# Design review: a minibinder for shikimate kinase

The target is shikimate kinase from Schleiferiaceae.

Target sequence: MQKKIVLLGYMGSGKTTIGRILANEMKLPFWDLDEVIGQMFGMTVPYMIQKKGEIFFRECEQKALNVVLQNPSYILASGGGTPCYYDNIDVINAHSTSIYFQCSPTTLSQRLLPEKQNRPLIADIEDDFLSEYIAKHLFERMPYYQKAHITIDANGDVESIVSKLLEKLSVHP

Starting minibinder: SLSEEEVKAIRKKLEKRFLKYAQKEFPEVFEGLSEEEAKERAKAMLEFWAKIGFKEFLSEEELKILQ

Backbone model:
């Protein structure tokens, strides 16, 4: 049974929600990388980016990722951009089983719309254009997501996705 | 092999050393904090660093003591 799992995917793909459920089912510790960064460096990721900038954040992210990867067991929900920087995707794949939560721009848009006003990056995007924005952003990130060991269809509901994951992980050690 | 009192003394010494280290390395984290608030913040950071196995400040022996 895999004991070191890293979840990759765009925001709204369900990494954290499903990751917590999966960790409970597999009796593994669960970590969200942004929360780990916040606790390691004593400031939230939004504050860190605002105060110190994105380059500093990505350096902190790399450090936090490498620390988590050294642990004997985990399910880690990474940030949407995490695999796209430095050699992070290669390090993830060397130490863990990576799983890409593949969602269409339509599904992501539908999941993000209720939260749109609470997310500064998308709050000002007209609802009708959110799917196109996501599609463009995914295109840039796809080369990194495609390097994952496992890809799962994350367009469905939580229960169906968890069921697929549990079956896939028991068949593909 | 270490007594409860020895562990407590080592932990207190580590917390003191870590506070100085963290204030130097992450000054923004401690900006505007009272002395007591800074001690609590640094202690929380150190405990988390030990929990996740972050060894930048900690020796292997110190890590085991805090875990």
């Amino acid at each position: 049974m895999q004991k070191k799992i890293v979840l990759l995917g765009y925001m709204g793909s369900g990494k954290t929600t499903i990751g917590r459920i999966l960790a409970n089912e597999m009796k593994l510790p669960f970590w969200d990388l942004d929360e780990v960064i916040g606790q390691m460096f004593g400031m939230t990721v939004p504050y860190m980016i605002q105060k110190k900038g994105e380059i500093f954040f990505r350096e902190c992210e790399q450090k936090a990722l490498n620390v988590v990867l050294q642990n004997p067991s985990y399910i880690l929900a990474s940030g949407g951009g995490t695999p796209c920087y430095y050699d992070n995707i290669d390090v993830i794949n060397a130490h863990s089983t990576s799983i890409y939560f593949q969602c269409s721009p339509t599904t992501l848009s539908q999941r993000l719309l209720p939260e749109k006003q609470n997310r500064p990056l998308i709050a000002d995007i007209e609802d009708d254009f959110l799917s196109e924005y996501i599609a463009k952003h995914l295109f840039e990130r796809m080369p990194y997501y495609q390097k994952a060991h496992i890809t799962i269809d994350a367009n469905g509901d939580v229960e169906s996705i968890v069921s697929k994951l549990l079956e896939k992980l028991s068949v593909h050690p | 092999s270490l007594s409860e009192e020895e562990v407590k003394a080592i932990r207190k010494k580590l917390e003191k050393r870590f506070l100085k280290y963290a204030q130097k390395e992450f000054p923004e984290v401690f900006e505007g904090l009272s002395e007591e608030e800074a001690k609590e913040r640094a202690k929380a950071m150190l405990e988390f660093w030990a929990k996740i196995g972050f060894k930048e400040f900690l020796s292997e022996e110190e890590l085991k003591i805090l875990q």

Every structure and ranking here comes from computational prediction, and none was measured in an experiment.

1. Changing binder Glu15 to Gln and Trp49 to Arg gave a variant that ranked higher than the starting design and became the incumbent. The start had no reliable placement on the target. In the variant, Arg49 on the binder's second helix formed a hydrogen bond to the backbone of target Met40, while Gln15 on the first helix made no consistent contact. Arginine's long reach and hydrogen-bond donors made it the likelier contributor, though the changes were not separated.

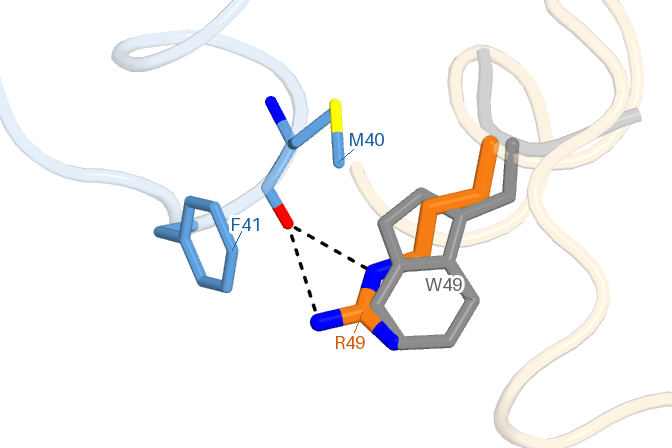
Binder Trp49 to Arg beside target Met40 and Phe41, with the old side chain gray, the new one orange and target residues blue. These views use one predicted model apiece and draw its polar contacts as dashes; a bond that most other predictions lack is treated as absent in the text.

2. Binder Arg49 to Lys, made alone, ranked far lower than the incumbent. Arginine had bonded to the backbone of target Met40, and with lysine the binder could no longer be placed with confidence. Positive charge was evidently not enough. Lysine is shorter and lacks the flat guanidinium group, so it probably could not reproduce the hydrogen-bond geometry.

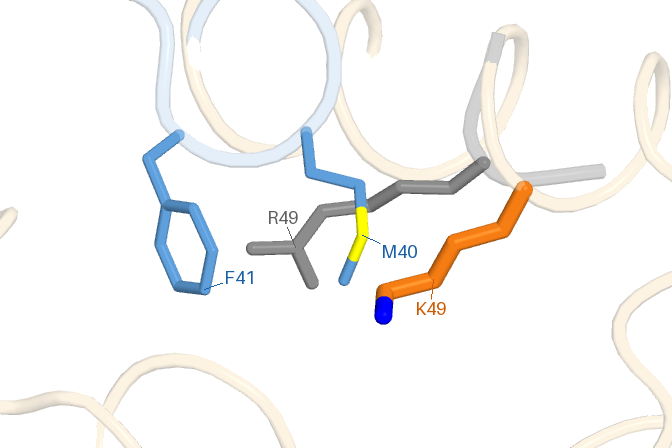
Binder Arg49 to Lys near target Met40 and Phe41.

3. With binder Phe26 changed to Met and Arg49 to His, the variant ranked much lower. Phe26, in a loop, had rested against target Phe41 and Phe56, and the new design had no dependable binding mode. Histidine was probably too short to replace arginine's bond to target Met40. That loss could have explained the result by itself, leaving the effect of methionine unknown.

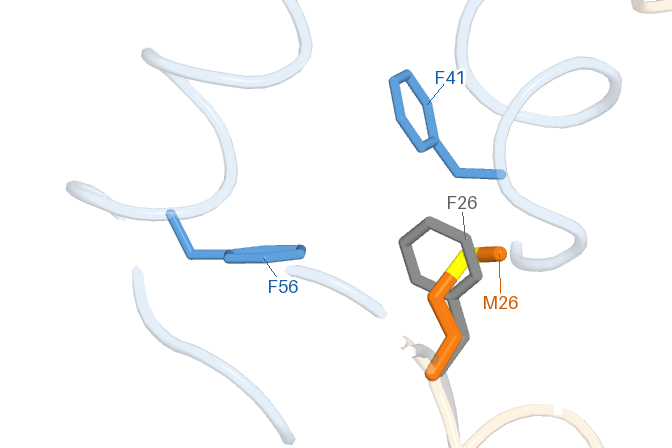
Binder Phe26 to Met with target Phe41 and Phe56, the variant overlaid on the earlier design's pose.

4. Binder Arg49 to Lys together with Phe54 to Tyr also ranked far below the incumbent. Phe54, in the loop after the second helix, had sat against target Met40, Phe41 and Val67, and the variant's position became uncertain. A tyrosine hydroxyl might be costly among those nonpolar side chains, but Lys49 had already caused a large drop alone, so tyrosine could not be blamed.

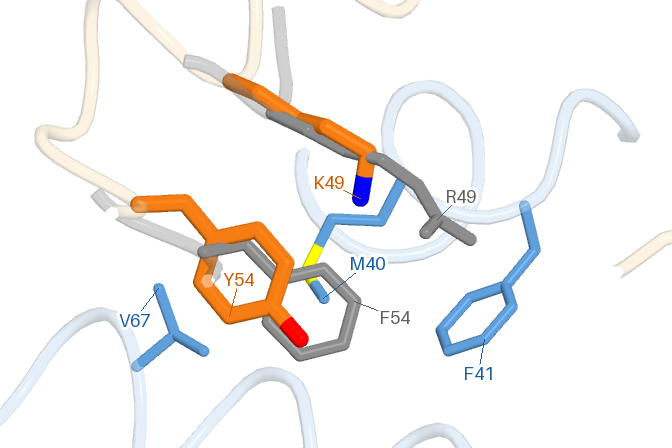
Binder Phe54 to Tyr and Arg49 to Lys near target Met40, Phe41 and Val67.

5. The variant carrying binder Arg41 to Tyr and Glu56 to Val ranked much lower. Arg41, on the second helix, had only grazed target Gly42, whereas Glu56, in a loop, had formed a salt bridge with target Lys63. No trustworthy complex emerged. Valine could not pair with lysine's charge, which offered one explanation, although a rigid ring at binder position 41 may also have fitted poorly.

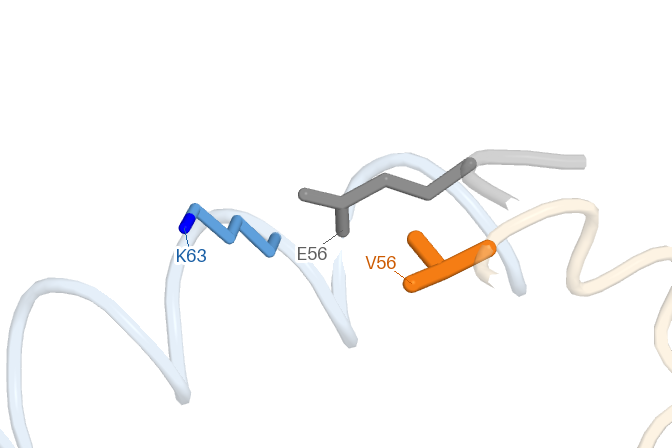
Binder Glu56 to Val beside target Lys63.

6. Changing binder Arg41 to Ser and Phe54 to Gly sent the design far down the ranking. Its placement was unreliable. Glycine removed the entire side chain that had covered target Met40, Phe41 and Val67, and probably loosened the binder's loop as well. This seemed a greater loss than arginine's light touch on target Gly42, but neither change was tested alone.

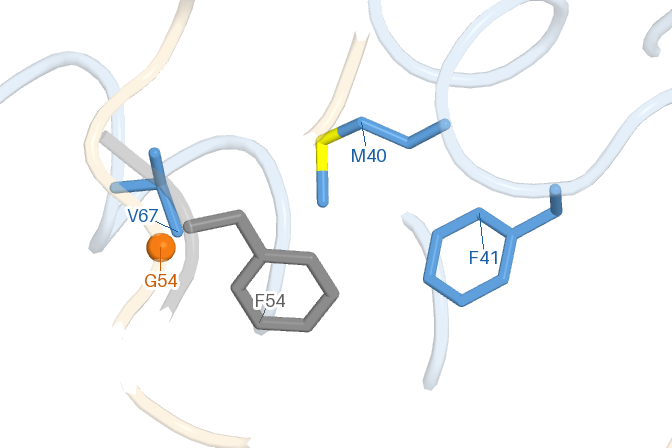
Binder Phe54 to Gly with target Met40, Phe41 and Val67, the variant superimposed on the earlier design's pose.

7. Binder Glu28 to Tyr, paired with Phe48 to Tyr, ranked far lower. In the incumbent, the loop residue Glu28 formed a salt bridge with target Lys52, and Phe48 on the second helix lay against Val36, Gln39 and Met40 of a target helix. The variant found no settled position. It had given up a charge pair and added a hydroxyl at a largely nonpolar contact, and either could have mattered.

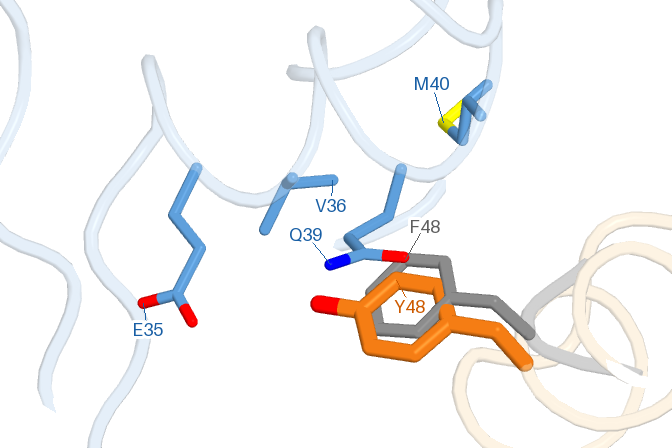
Binder Phe48 to Tyr near target Glu35, Val36, Gln39 and Met40.

8. A much lower rank followed the change of binder Glu28 to Gln and Phe48 to Arg. The prediction again left the binder's location in doubt. Glutamine kept roughly glutamate's shape but lacked the charge that had paired with target Lys52. Arginine put a flexible, charged side chain where a ring had met target Val36 and Met40, probably a poor match, though the two effects could not be told apart.

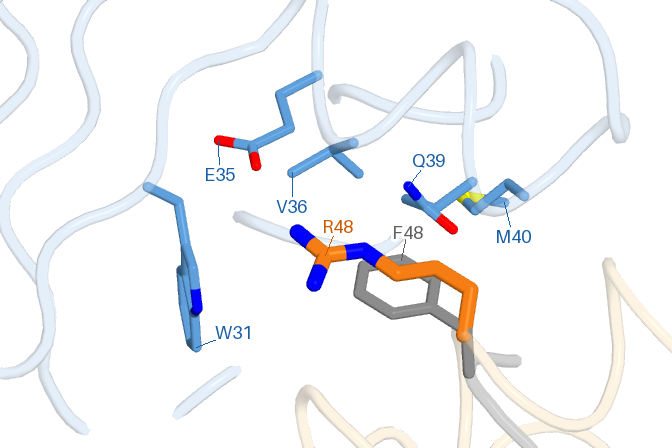
Binder Phe48 to Arg among target Trp31, Glu35, Val36, Gln39 and Met40.

9. On its own, binder Phe48 to Ala ranked lower than the incumbent. Alanine suits a helix, but its methyl group offered little of the surface that phenylalanine had presented to target Val36, Gln39 and Met40. The binder lost its well-defined placement, which suggested that the ring helped anchor it.

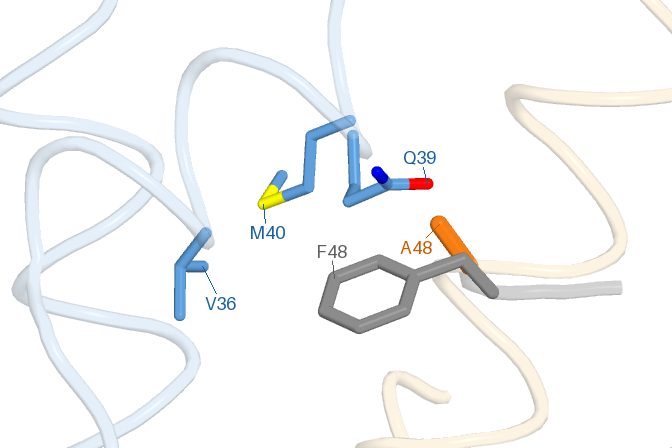
Binder Phe48 to Ala opposite target Val36, Gln39 and Met40.

10. Binder Met45 to Leu and Phe54 to Met together ranked far lower. Met45, on the second helix, had contacted target Phe41 and Gly42, while Phe54 had met target Met40, Phe41 and Val67. Both replacements were hydrophobic, yet the complex was no longer predicted with confidence. Shape may have been the problem at either position, since leucine branches where methionine does not, and methionine lacks phenylalanine's broad face.

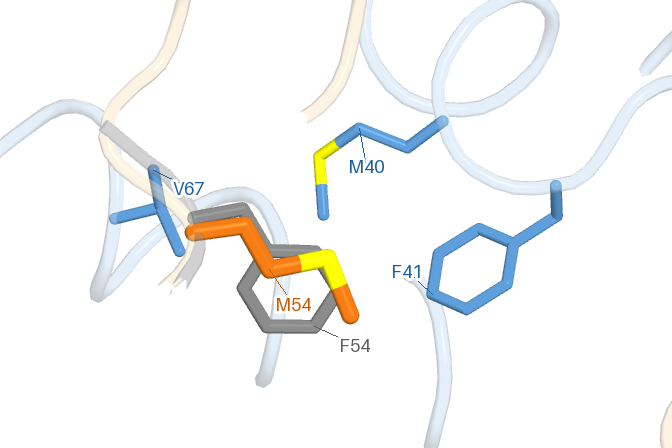
Binder Phe54 to Met with target Met40, Phe41 and Val67, the variant laid over the earlier design's pose.

11. When binder Val29 went to Asn and Arg49 to Leu, the variant ranked much lower. Val29, in the same loop as Phe26, had touched target Gly42 and Met43, and the variant had no credible docking position. Leucine's side chain could not donate a hydrogen bond to the backbone of target Met40. Given the earlier lysine result, that alone may have sufficed, so the cost of a polar asparagine remained unclear.

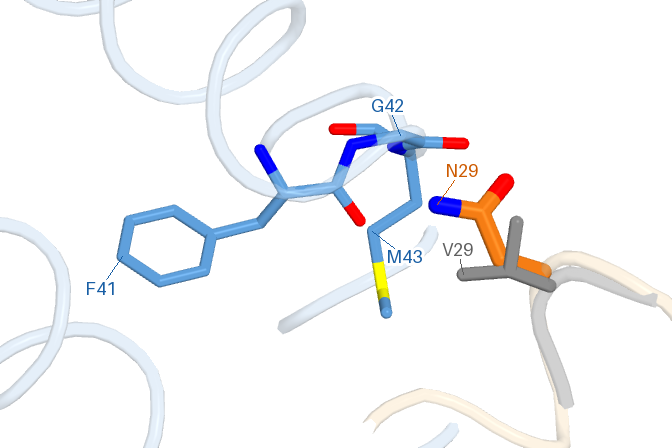
Binder Val29 to Asn with target Phe41, Gly42 and Met43, the variant overlaid on the earlier design's pose.

12. The single change of binder Phe48 to Leu ranked far below the incumbent. Leucine preserved hydrophobic character but did not sustain a reliable interface, suggesting that target Val36, Gln39 and Met40 were better matched by a flat ring. The drop was larger than with alanine, so lost bulk was not the whole story. The contacts did not explain that difference.

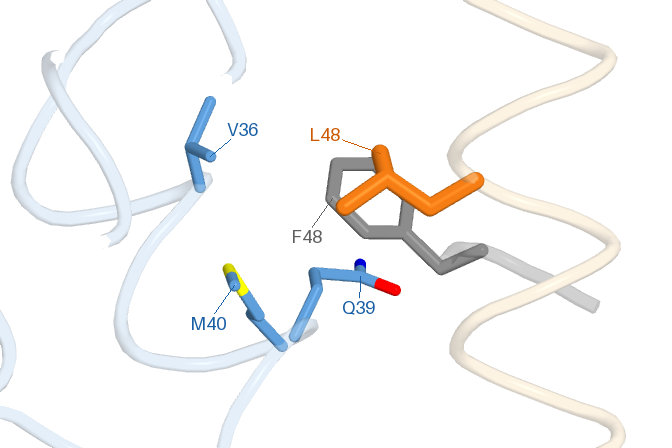
Binder Phe48 to Leu against target Val36, Gln39 and Met40.

13. Changing binder Phe26 to His and Phe48 to Ser produced a far lower rank. Histidine brought a polar ring to the position facing target Phe41 and Phe56, serine removed the ring beside target Val36, Gln39 and Met40, and the binding mode became uncertain. Both lone replacements of Phe48 had already hurt, so this variant said little about histidine itself.

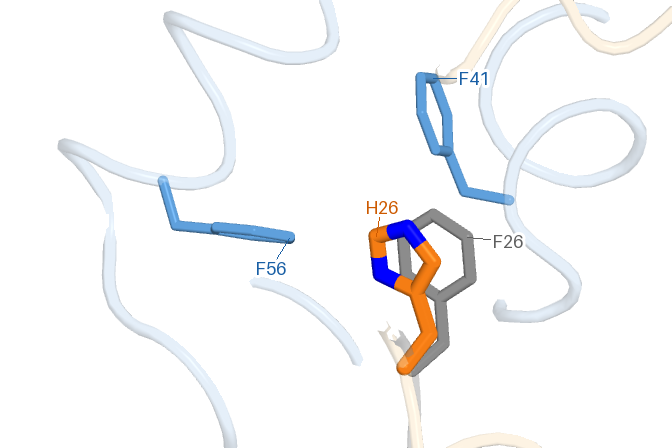
Binder Phe26 to His with target Phe41 and Phe56, the variant superimposed on the earlier design's pose.

14. Binder Val29 to His with Ile52 to Val ranked much lower too. Val29 had lain against target Gly42 and Met43, and Ile52, on the second helix, had reached target Val67. The variant could not be placed reliably. Histidine may have crowded the target's loop, or the shorter valine may have fallen short of target Val67.

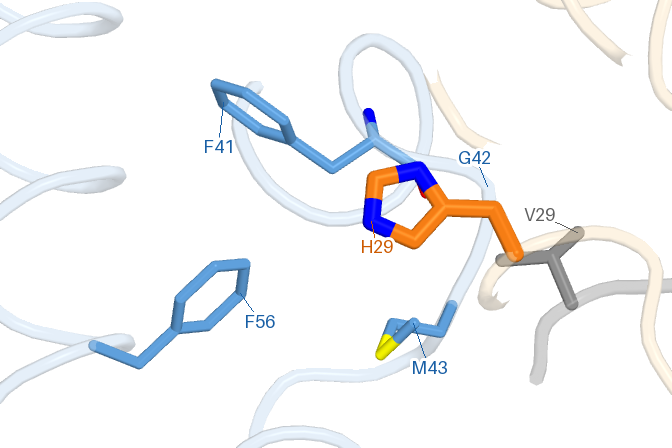
Binder Val29 to His near target Phe41, Gly42, Met43 and Phe56.

15. Binder Phe26 to Ile, made alone, ranked far higher and became the incumbent. Isoleucine kept the contacts with target Phe41 and Phe56, so an aromatic ring was not required there. The new interactions appeared elsewhere: binder Arg41 formed a hydrogen bond to the backbone of target Gly42, and binder Arg49 now also pressed against target Met40. The more compact side chain may have let the second helix settle closer to the target.

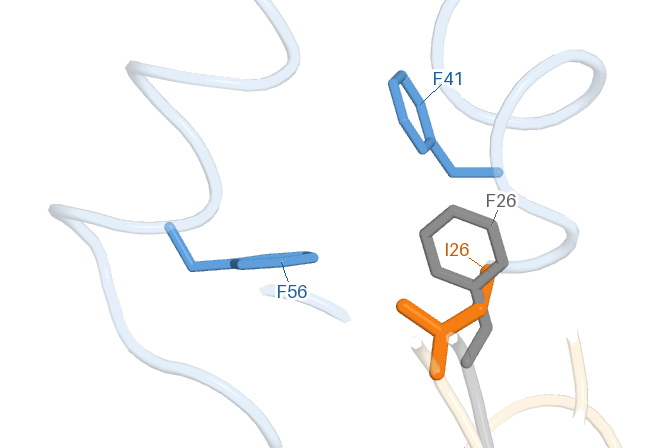
Binder Phe26 to Ile beside target Phe41 and Phe56.

16. With Ile26 retained, binder Val29 to Ala and Leu63 to Ile ranked higher, and both changes were kept. Ala29 still touched target Gly42 but no longer reached target Met43. Binder position 63, on the third helix, made no consistent target contact before or after. Binder Arg41 now nestled against target Gly42, while Ile26 lost touch with target Phe56. A smaller residue at position 29 may have allowed a closer fit around that glycine, though an indirect effect of Ile63 could not be excluded.

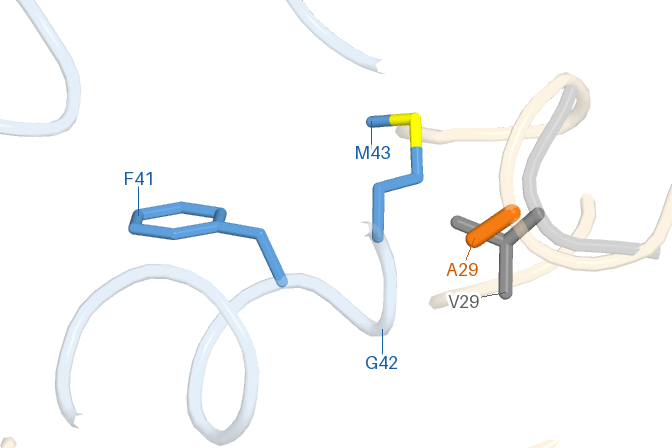
Binder Val29 to Ala near target Phe41, Gly42 and Met43.

Variant 16 was the best design overall. It ranked far higher than the start and had a confidently predicted interface, carrying Gln15, Ile26, Ala29, Arg49 and Ile63.

Final minibinder: SLSEEEVKAIRKKLQKRFLKYAQKEIPEAFEGLSEEEAKERAKAMLEFRAKIGFKEFLSEEEIKILQ

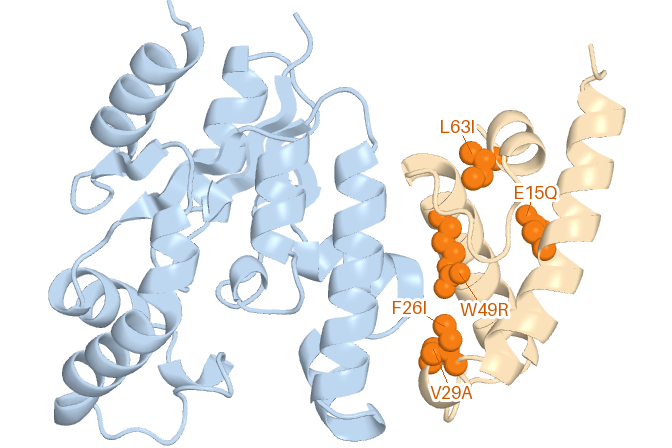
The whole final complex, with the target pale blue, the binder pale orange and side chains that differ from the start as orange spheres.

The predictions favored a binder that covered target Met40, Phe41 and Gly42 and the hydrophobic surface around them. The clearest preferences, each tested by a lone change, were at binder positions 26, 48 and 49. Position 26 did better with a compact, branched isoleucine than with phenylalanine against target Phe41. Position 48 called for phenylalanine against target Val36, Gln39 and Met40. Position 49 called for arginine, which both lay along target Met40 and hydrogen-bonded to its backbone.

Support for the other positions came from paired changes and the final model. Binder Met45 covered target Phe41 and Gly42, with binder Arg41 and the small Ala29 also against that glycine. Binder Ile52 met target Trp31, Met40 and Val67 and made a backbone hydrogen bond to target Asn71, while binder Phe54 lay against target Met40, Lys63 and Val67. Around this center, acidic binder residues matched the target's lysines: Glu28 with Lys52, Glu56 with Lys63, and the unvaried Glu31 with Lys51, plus a hydrogen bond to target Tyr47.

The predictions argued most directly against lysine at binder position 49 and leucine or alanine at 48, showing that similar charge or hydrophobicity did not guarantee a substitute. More tentatively, they favored avoiding larger polar residues at binder position 29, replacements for Met45, Ile52 or Phe54, and any loss of the glutamates facing the target's lysines.